The target is BrxF, a P-loop-containing protein of the BREX-3 system from Sporosarcina.

Target sequence: MQFIIELKNIIPDLKKRYFKQVFIHEHKSGNTVKNYSSECNIPYLNLNLELAKLLQGIQINRRPYKIADYLNQRLNAMTEEIICLDYFELLFEPSLQINPFDLFENISKNKTLIIAWRGNIHDGHFIQAEPGHPEYRVYPTDDALVIK

Starting nanobody, numbered sequentially along the chain: QVQLVESGGGSVQAGGSLRLSCAASGNLSDAGTVGWFRQAPGKEREGVAALRTDDGSTYYADSVKGRFTVSLDNAKNTVYLQMNSLKPEDTALYYCAAMNIITKTFPFKLEWYSYWGQGTQVTVSA

Backbone model:
């Protein structure tokens, strides 16, 4: 409820930015983005589910190319200007060779993205997984808007 | 919810120093940004200094840069504003504030701050 109010307060300013994205730091069982989408009638996409279907039909060496094209086409074809994204751990699979943050940044030029981040945030960085894990990656938050 | 209480205000001569404290009822490290605002008589409330809790980055209004320092003591759950080389123009009611937002671009966006103290008066005489 407090986070939903904060999102509503941010949206007008977010739409004026070049990269129209905000990250919501979700704890393990958090549903802030899902609840916002339900209350405001904003489209909600579970990206793991979207990608699971796509990956079944694609050769492994073509997956990075096809996934980036798919997500760009899927999201830009939606008529809604604001889209909630959740559950995108599949994008960190090493064989995909995708930087999910670059992908979202690029899409956010045309769509306003409200993105549930379920990894860690530490010392100004988004942190996926932990050291030693195949999916371990560290990305600076830089100019990103993050709601904790 | 976070409740904020300022202290440390008072009267001082120009060139002097004061340190403001803001004690919090909730864990400030869980907030995204903590900061200080001020309002002089007849003027609008303006941002003074802010601190991001995720990386410790600080932001200052141009009028106070180099003279004021914001810091956070997690053990005491207290944010401080060290004010040096005070000028009569620094006379104002100073507010501690916090928001759940991490931002580089808009650290002083008043509308995004959800938690406010009652304010502490600072008066700087010539």
């Amino acid at each position: 409820m407090q986070f939903i109010i904060e999102l509503k307060n941010i949206i007008p300013d977010l739409k004026k930015r070049y990269f129209k994205q905000v990250f919501i730091h979700e704890h393990k069982s958090g549903n802030t983005v899902k609840n916002y989408s339900s209350e405001c009638n904003i489209p909600y996409l579970n990206l793991n589910l979207e990608l699971a279907k796509l990956l079944q039909g694609i050769q492994i060496n073509r997956r990075p190319y096809k996934i980036a094209d798919y997500l760009n086409q899927r999201l830009n074809a939606m008529t809604e200007e604001i889209i909630c994204l959740d559950y995108f751990e599949l994008l960190f699979e090493p064989s995909l060779q995708i930087n999910p943050f670059d992908l979202f940044e690029n899409i956010s030029k045309n769509k306003t993205l409200i993105i549930a981040w379920r990894g860690n945030i530490h010392d100004g960085h988004f942190i996926q997984a932990e050291p030693g894990h195949p999916e371990y990656r560290v990305y600076p938050t830089d100019d990103a808007l993050v709601i904790k | 919810q976070v409740q904020l209480v300022e202290s440390g205000g008072g009267s001082v001569q120009a060139g002097g120093s004061l340190r403001l404290s803001c004690a919090a009822s909730g864990n400030l490290s869980d907030a995204g940004t903590v900061g200080w605002f001020r309002q002089a008589p007849g003027k609008e409330r303006e941002g003074v200094a802010a601190l991001r809790t995720d990386d410790g980055s600080t932001y200052y209004a141009d009028s106070v840069k180099g003279r004021f320092t914001v810091s956070l003591d997690n053990a005491k759950n207290t944010v401080y504003l060290q004010m040096n080389s005070l000028k009569p123009e620094d006379t104002a009611l100073y507010y501690c504030a916090a928001m759940n937002i991490i931002t580089k671009t808009f650290p002083f966006k008043l509308e995004w701050y959800s938690y406010w103290g009652q304010g502490t008066q600072v008066t700087v005489s010539a």

All structures and binding changes described here are computed predictions, not experimental observations.

## Phe106Asp

Introduced into the binder's CDR3, Phe106Asp gives a greatly improved predicted affinity. The phenylalanine only grazes target Arg17, whereas the aspartate forms a salt bridge with it. Binder Thr105 also comes to rest against target Asp143. Giving the positive arginine a negative partner is the likely source of the gain, and this variant becomes the baseline.

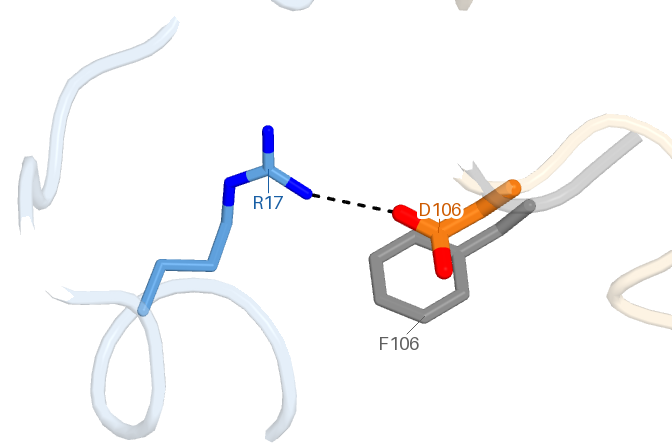
Phe106Asp beside target Arg17, with the old side chain in gray, the new one in orange and the target in blue. In every panel, a dashed line is a polar contact in that particular model; the text follows the consensus of the predictions, so the two can differ.

## Ala31Phe

With Ala31Phe in CDR1, modelled binding improves. The alanine has only marginal contact with target Lys148. After the mutation, the backbone of residue 31 hydrogen-bonds to that lysine, although binder Asp55 loses its packing on target Gly124. The ring has no evident packing partner on the target, so it may act by shaping CDR1. Phe31 is carried forward.

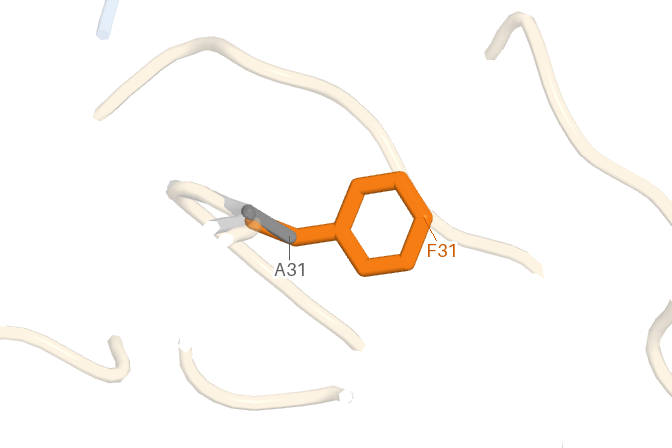
Ala31Phe, with no target residue close enough to be drawn.

## Lys104Phe

Relative to the baseline, predicted affinity decreases sharply after Lys104Phe. This CDR3 lysine only brushes target Asp142 and Asp143, yet without it the variant has no reliably modelled binding mode. A rigid, nonpolar ring is plausibly a poor neighbor for these acidic loop residues. Lys104 stays.

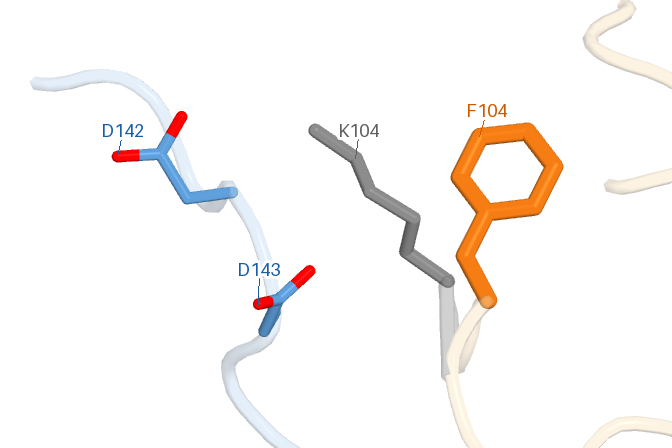
Lys104Phe near target Asp142 and Asp143.

## Lys104Arg

Lys104Arg probably makes little difference to predicted binding. Arginine turns the lysine's glancing contacts into packing on target Asp142 and a salt bridge with Asp143. Why these bring no gain is unclear, but the position appears to tolerate either flexible, positive side chain. The baseline is unchanged.

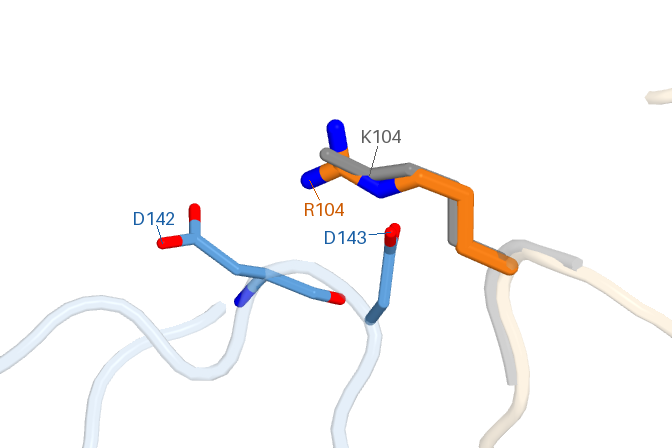
Lys104Arg near target Asp142 and Asp143.

## Trp112Tyr

Trp112Tyr in CDR3 gives a severely compromised computed affinity. Tryptophan packs against Ile10 and Asp13 of the target helix, hydrogen-bonds to Asp13, and reaches Leu145 in a target loop. Tyrosine preserves the helix contacts but misses Leu145, and the bond from binder Phe31 to target Lys148 disappears. The larger indole seems necessary to span helix and loop, and it is retained.

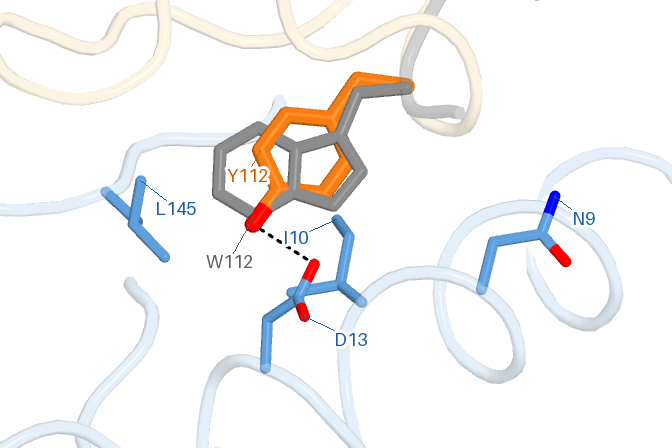
Trp112Tyr with target Asn9, Ile10, Asp13 and Leu145.

## Thr105Tyr

With Thr105Tyr in CDR3, predicted binding suffers. Threonine hydrogen-bonds to target Arg17 while packing on Asp143. Tyrosine packs on and hydrogen-bonds to Asp143 but gives up Arg17. Elsewhere, binder Asp55 regains target Gly124, and binder Phe31 loses its bond to Lys148. The longer side chain may put its hydroxyl in a less useful place, and the mutation is dropped.

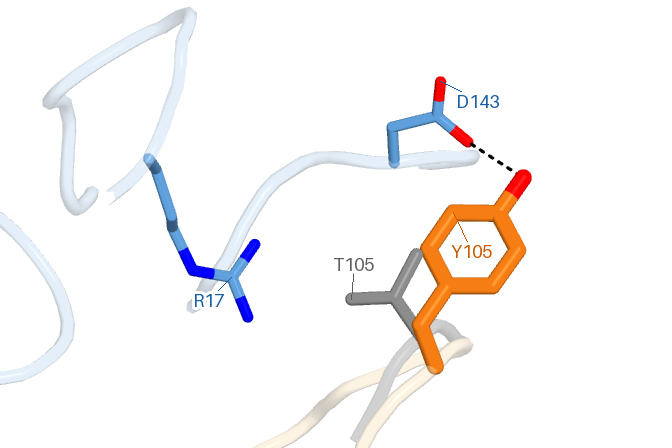
Thr105Tyr with target Arg17 and Asp143.

## Gly32Asp

Expected affinity falls far below the baseline following Gly32Asp. This CDR1 glycine makes only faint contact with target Lys148, and the aspartate variant cannot be placed confidently on the target. A nearby lysine does not guarantee a salt bridge: there may be no room for a side chain, or the loop may need glycine's backbone freedom. Gly32 remains.

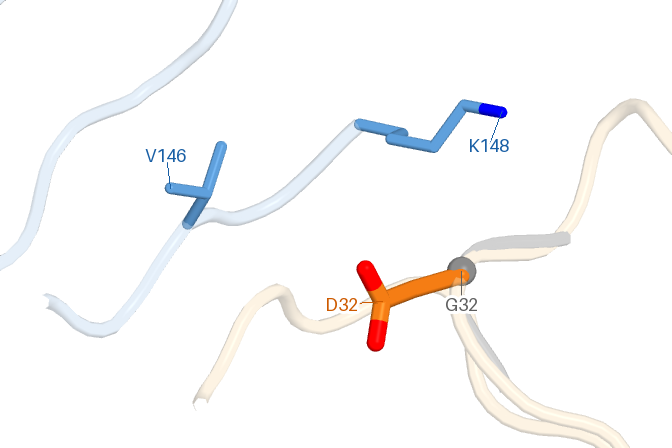
Gly32Asp laid onto the earlier design's pose, with target Val146 and Lys148.

## Asn100Phe

Asn100Phe in CDR3 probably leaves modelled binding about where it was. The asparagine's hydrogen bond to target Glu6 gives way to packing on the same residue, and binder Ser114 picks up a hydrogen bond to Glu6. The main-chain bond between residue 100 and target Lys148 persists. The exchange looks roughly even, and the baseline keeps asparagine.

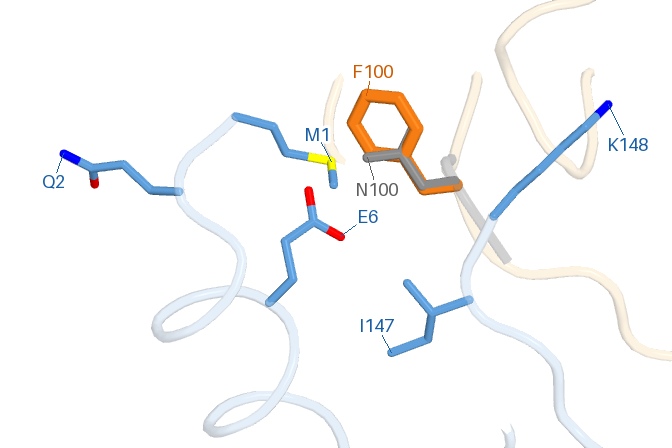
Asn100Phe with target Met1, Gln2, Glu6, Ile147 and Lys148.

## Thr105Ser

Thr105Ser gives an essentially conserved predicted affinity. Serine keeps the hydrogen bond to target Arg17 but no longer packs on Asp143, while binder Asp55 recovers its contact with target Gly124. Together with the tyrosine variant, this suggests that a short hydroxyl side chain bonded to Arg17 matters more than touching Asp143. Thr105 stays in the baseline.

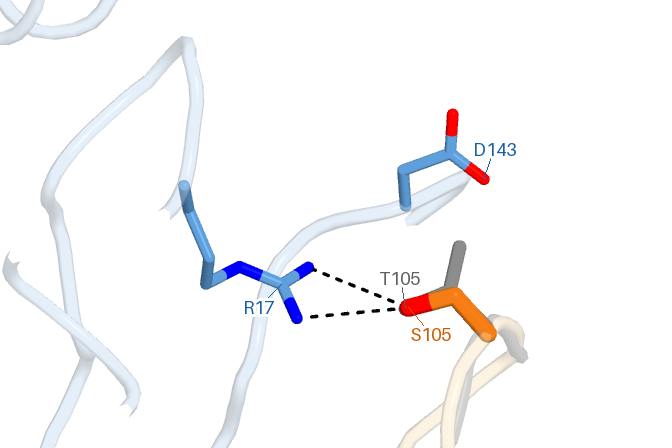
Thr105Ser with target Arg17 and Asp143.

## Asp55Val

With Asp55Val in CDR2, computed binding suffers badly. Valine packs on target Asp123 just as aspartate does, but the neighboring binder Asp54 loses its main-chain hydrogen bond with Asp123. A branched, nonpolar residue may disfavor the loop shape that aligns the two backbones. The variant is set aside.

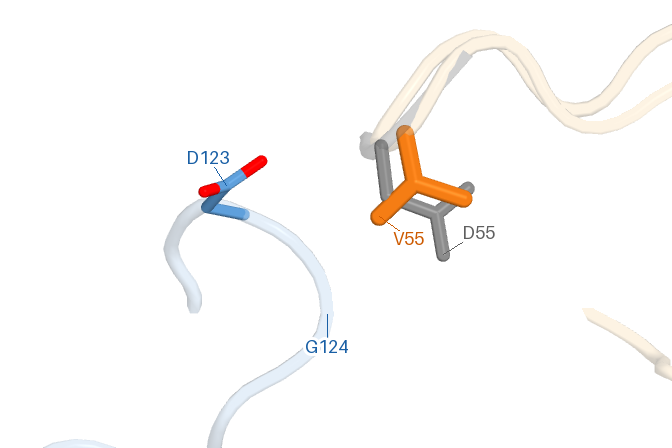
Asp55Val with target Asp123 and Gly124.

## Glu111Ser

Against the baseline, predicted affinity increases following Glu111Ser in CDR3. The glutamate has no consistent partner on the target. With serine, the binder backbone at this position hydrogen-bonds to Asn9 of the target helix. A smaller, neutral residue may allow a closer approach and reduce repulsion from target Asp13. Ser111 joins the baseline.

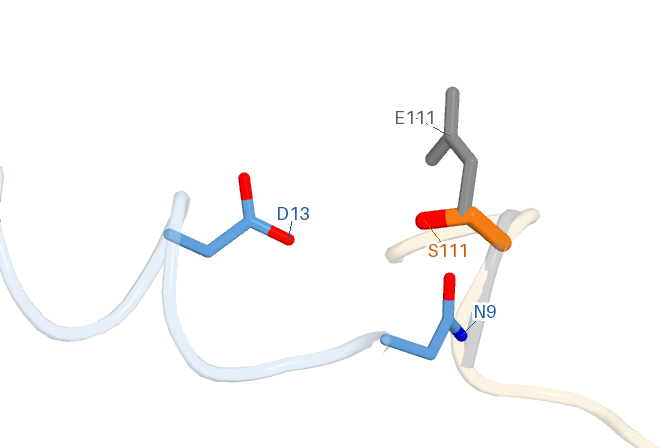
Glu111Ser with target Asn9 and Asp13.

## Asn100Tyr

Asn100Tyr probably improves binding, by the model's estimate. In place of asparagine's hydrogen bond to target Glu6, tyrosine packs along Gln2, Phe3 and Glu6 and hydrogen-bonds to Gln2. The main-chain bond to target Lys148 holds, and binder Thr53 gains a bond to that lysine. Phenylalanine brought no gain on an earlier baseline, which suggests that the hydroxyl helps seat the ring. Tyr100 is carried forward.

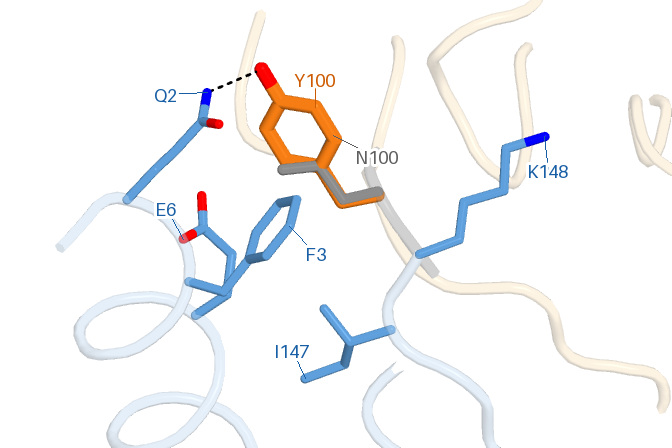
Asn100Tyr with target Gln2, Phe3, Glu6, Ile147 and Lys148.

## Ile102Asn

Ile102Asn in CDR3 gives a much weaker predicted affinity. Isoleucine packs on target Val146 and Lys148 while its main chain hydrogen-bonds to that of Val146. With asparagine, no dependable complex emerges. The two side chains are similar in size, so the likely problem is a polar amide where nonpolar packing supports the backbone pairing. Ile102 is kept.

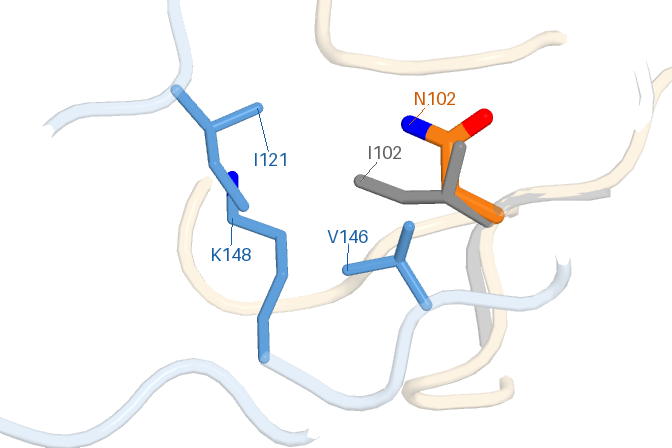
Ile102Asn with target Ile121, Val146 and Lys148.

## Tyr100Trp

With Tyr100Trp, modelled binding declines. Tryptophan retains packing on target Glu6 and the main-chain bond to Lys148, but loses the tyrosine's contacts with Gln2 and Phe3, including the hydrogen bond. Shape and the placement of a polar group appear to count for more than ring size here. The baseline keeps Tyr100.

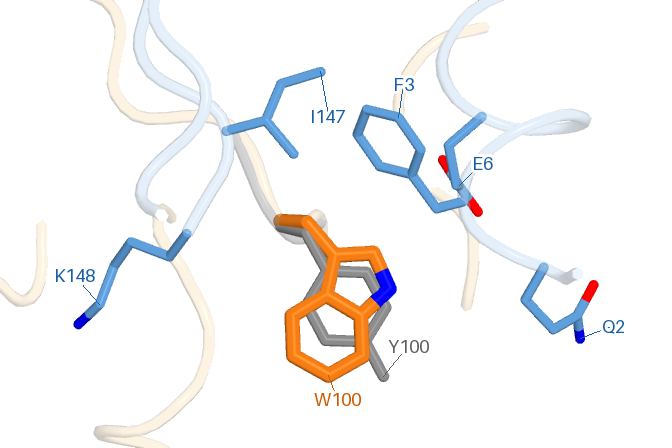
Tyr100Trp with target Gln2, Phe3, Glu6, Ile147 and Lys148.

## Tyr100Val

Compared with the baseline, computed affinity decreases after Tyr100Val. Valine packs on target Glu6 and Ile147 and preserves the main-chain bond to Lys148, but it seems too short to reach Gln2 and Phe3. Binder Phe31 also loses its bond to Lys148. The new contact with Ile147 apparently does not compensate, and tyrosine stays.

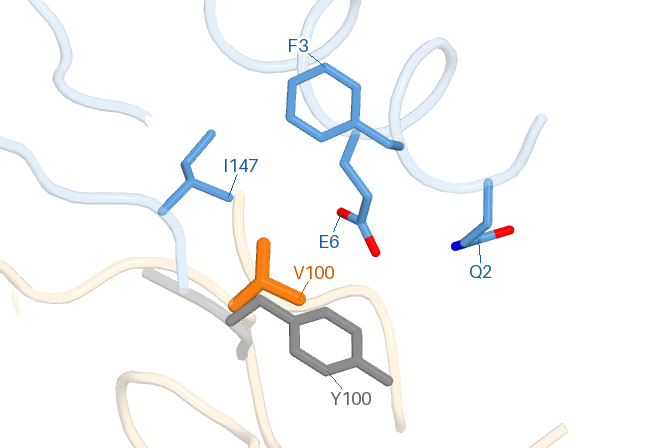
Tyr100Val with target Gln2, Phe3, Glu6 and Ile147.

## Asp55Arg

Asp55Arg probably impairs binding, and the predicted loss is large. The aspartate packs on target Asp123 and Gly124. Arginine keeps only the Gly124 contact and adds a salt bridge to Asp142, while binder Lys104 forms one with Asp143. However, binder Thr105 stops packing on target Asp143, and binder Asp54 loses its main-chain bond with Asp123. Valine breaks that same bond, suggesting that Asp55 supports a CDR2 geometry worth more than the added charge pairs. Asp55 is retained.

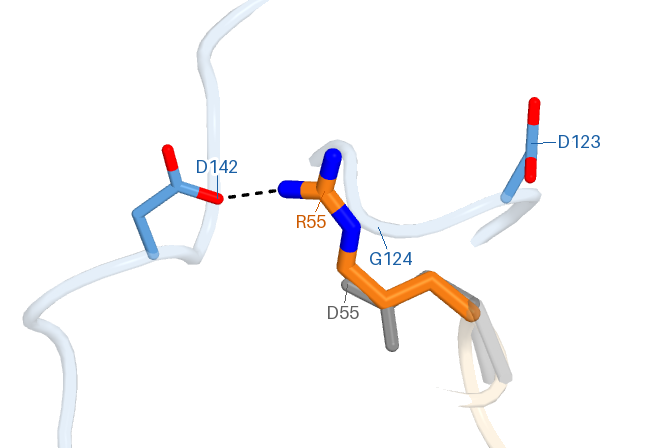
Asp55Arg with target Asp123, Gly124 and Asp142.

## The resulting design

The best design carries Ala31Phe + Asn100Tyr + Phe106Asp + Glu111Ser. Its interface is modelled with confidence, and it is predicted to bind far better than the starting nanobody.

Final sequence: QVQLVESGGGSVQAGGSLRLSCAASGNLSDFGTVGWFRQAPGKEREGVAALRTDDGSTYYADSVKGRFTVSLDNAKNTVYLQMNSLKPEDTALYYCAAMYIITKTDPFKLSWYSYWGQGTQVTVSA

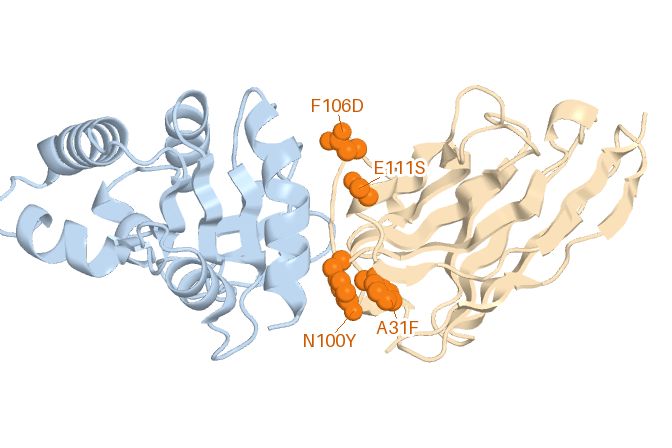
The final complex, with the target in pale blue, the binder in pale orange and the side chains that differ from the start as orange spheres.

## What this target wants

The predictions favor a binder whose CDR3 holds both the target's N-terminal helix and its C-terminal stretch. On the helix, they prefer tyrosine at binder position 100, against Gln2, Phe3 and Glu6, and serine over glutamate at 111, by Asn9. Position 112 calls for tryptophan, which links target Ile10 and Asp13 to Leu145, while binder Lys109 pairs with Asp13. Along the C-terminal stretch, nonpolar Ile102 and the main-chain bonds from binder positions 100 and 102 appear central. In CDR1, Phe31 and Gly32 are favored near target Lys148.

Around the target's charged loops, the predictions favor aspartate at binder position 106 and threonine or serine at 105, both facing Arg17. Position 104 takes lysine or arginine beside Asp142 and Asp143. In CDR2, aspartate at 55 appears to preserve the backbone pairing of binder Asp54 with target Asp123.

The model argues against bulky rings at 104 and 105, a smaller ring at 112, a polar replacement at 102, aspartate at 32, and tryptophan or valine in place of Tyr100. It also disfavors valine or arginine at 55, where even a new salt bridge does not appear to repay a lost backbone pairing.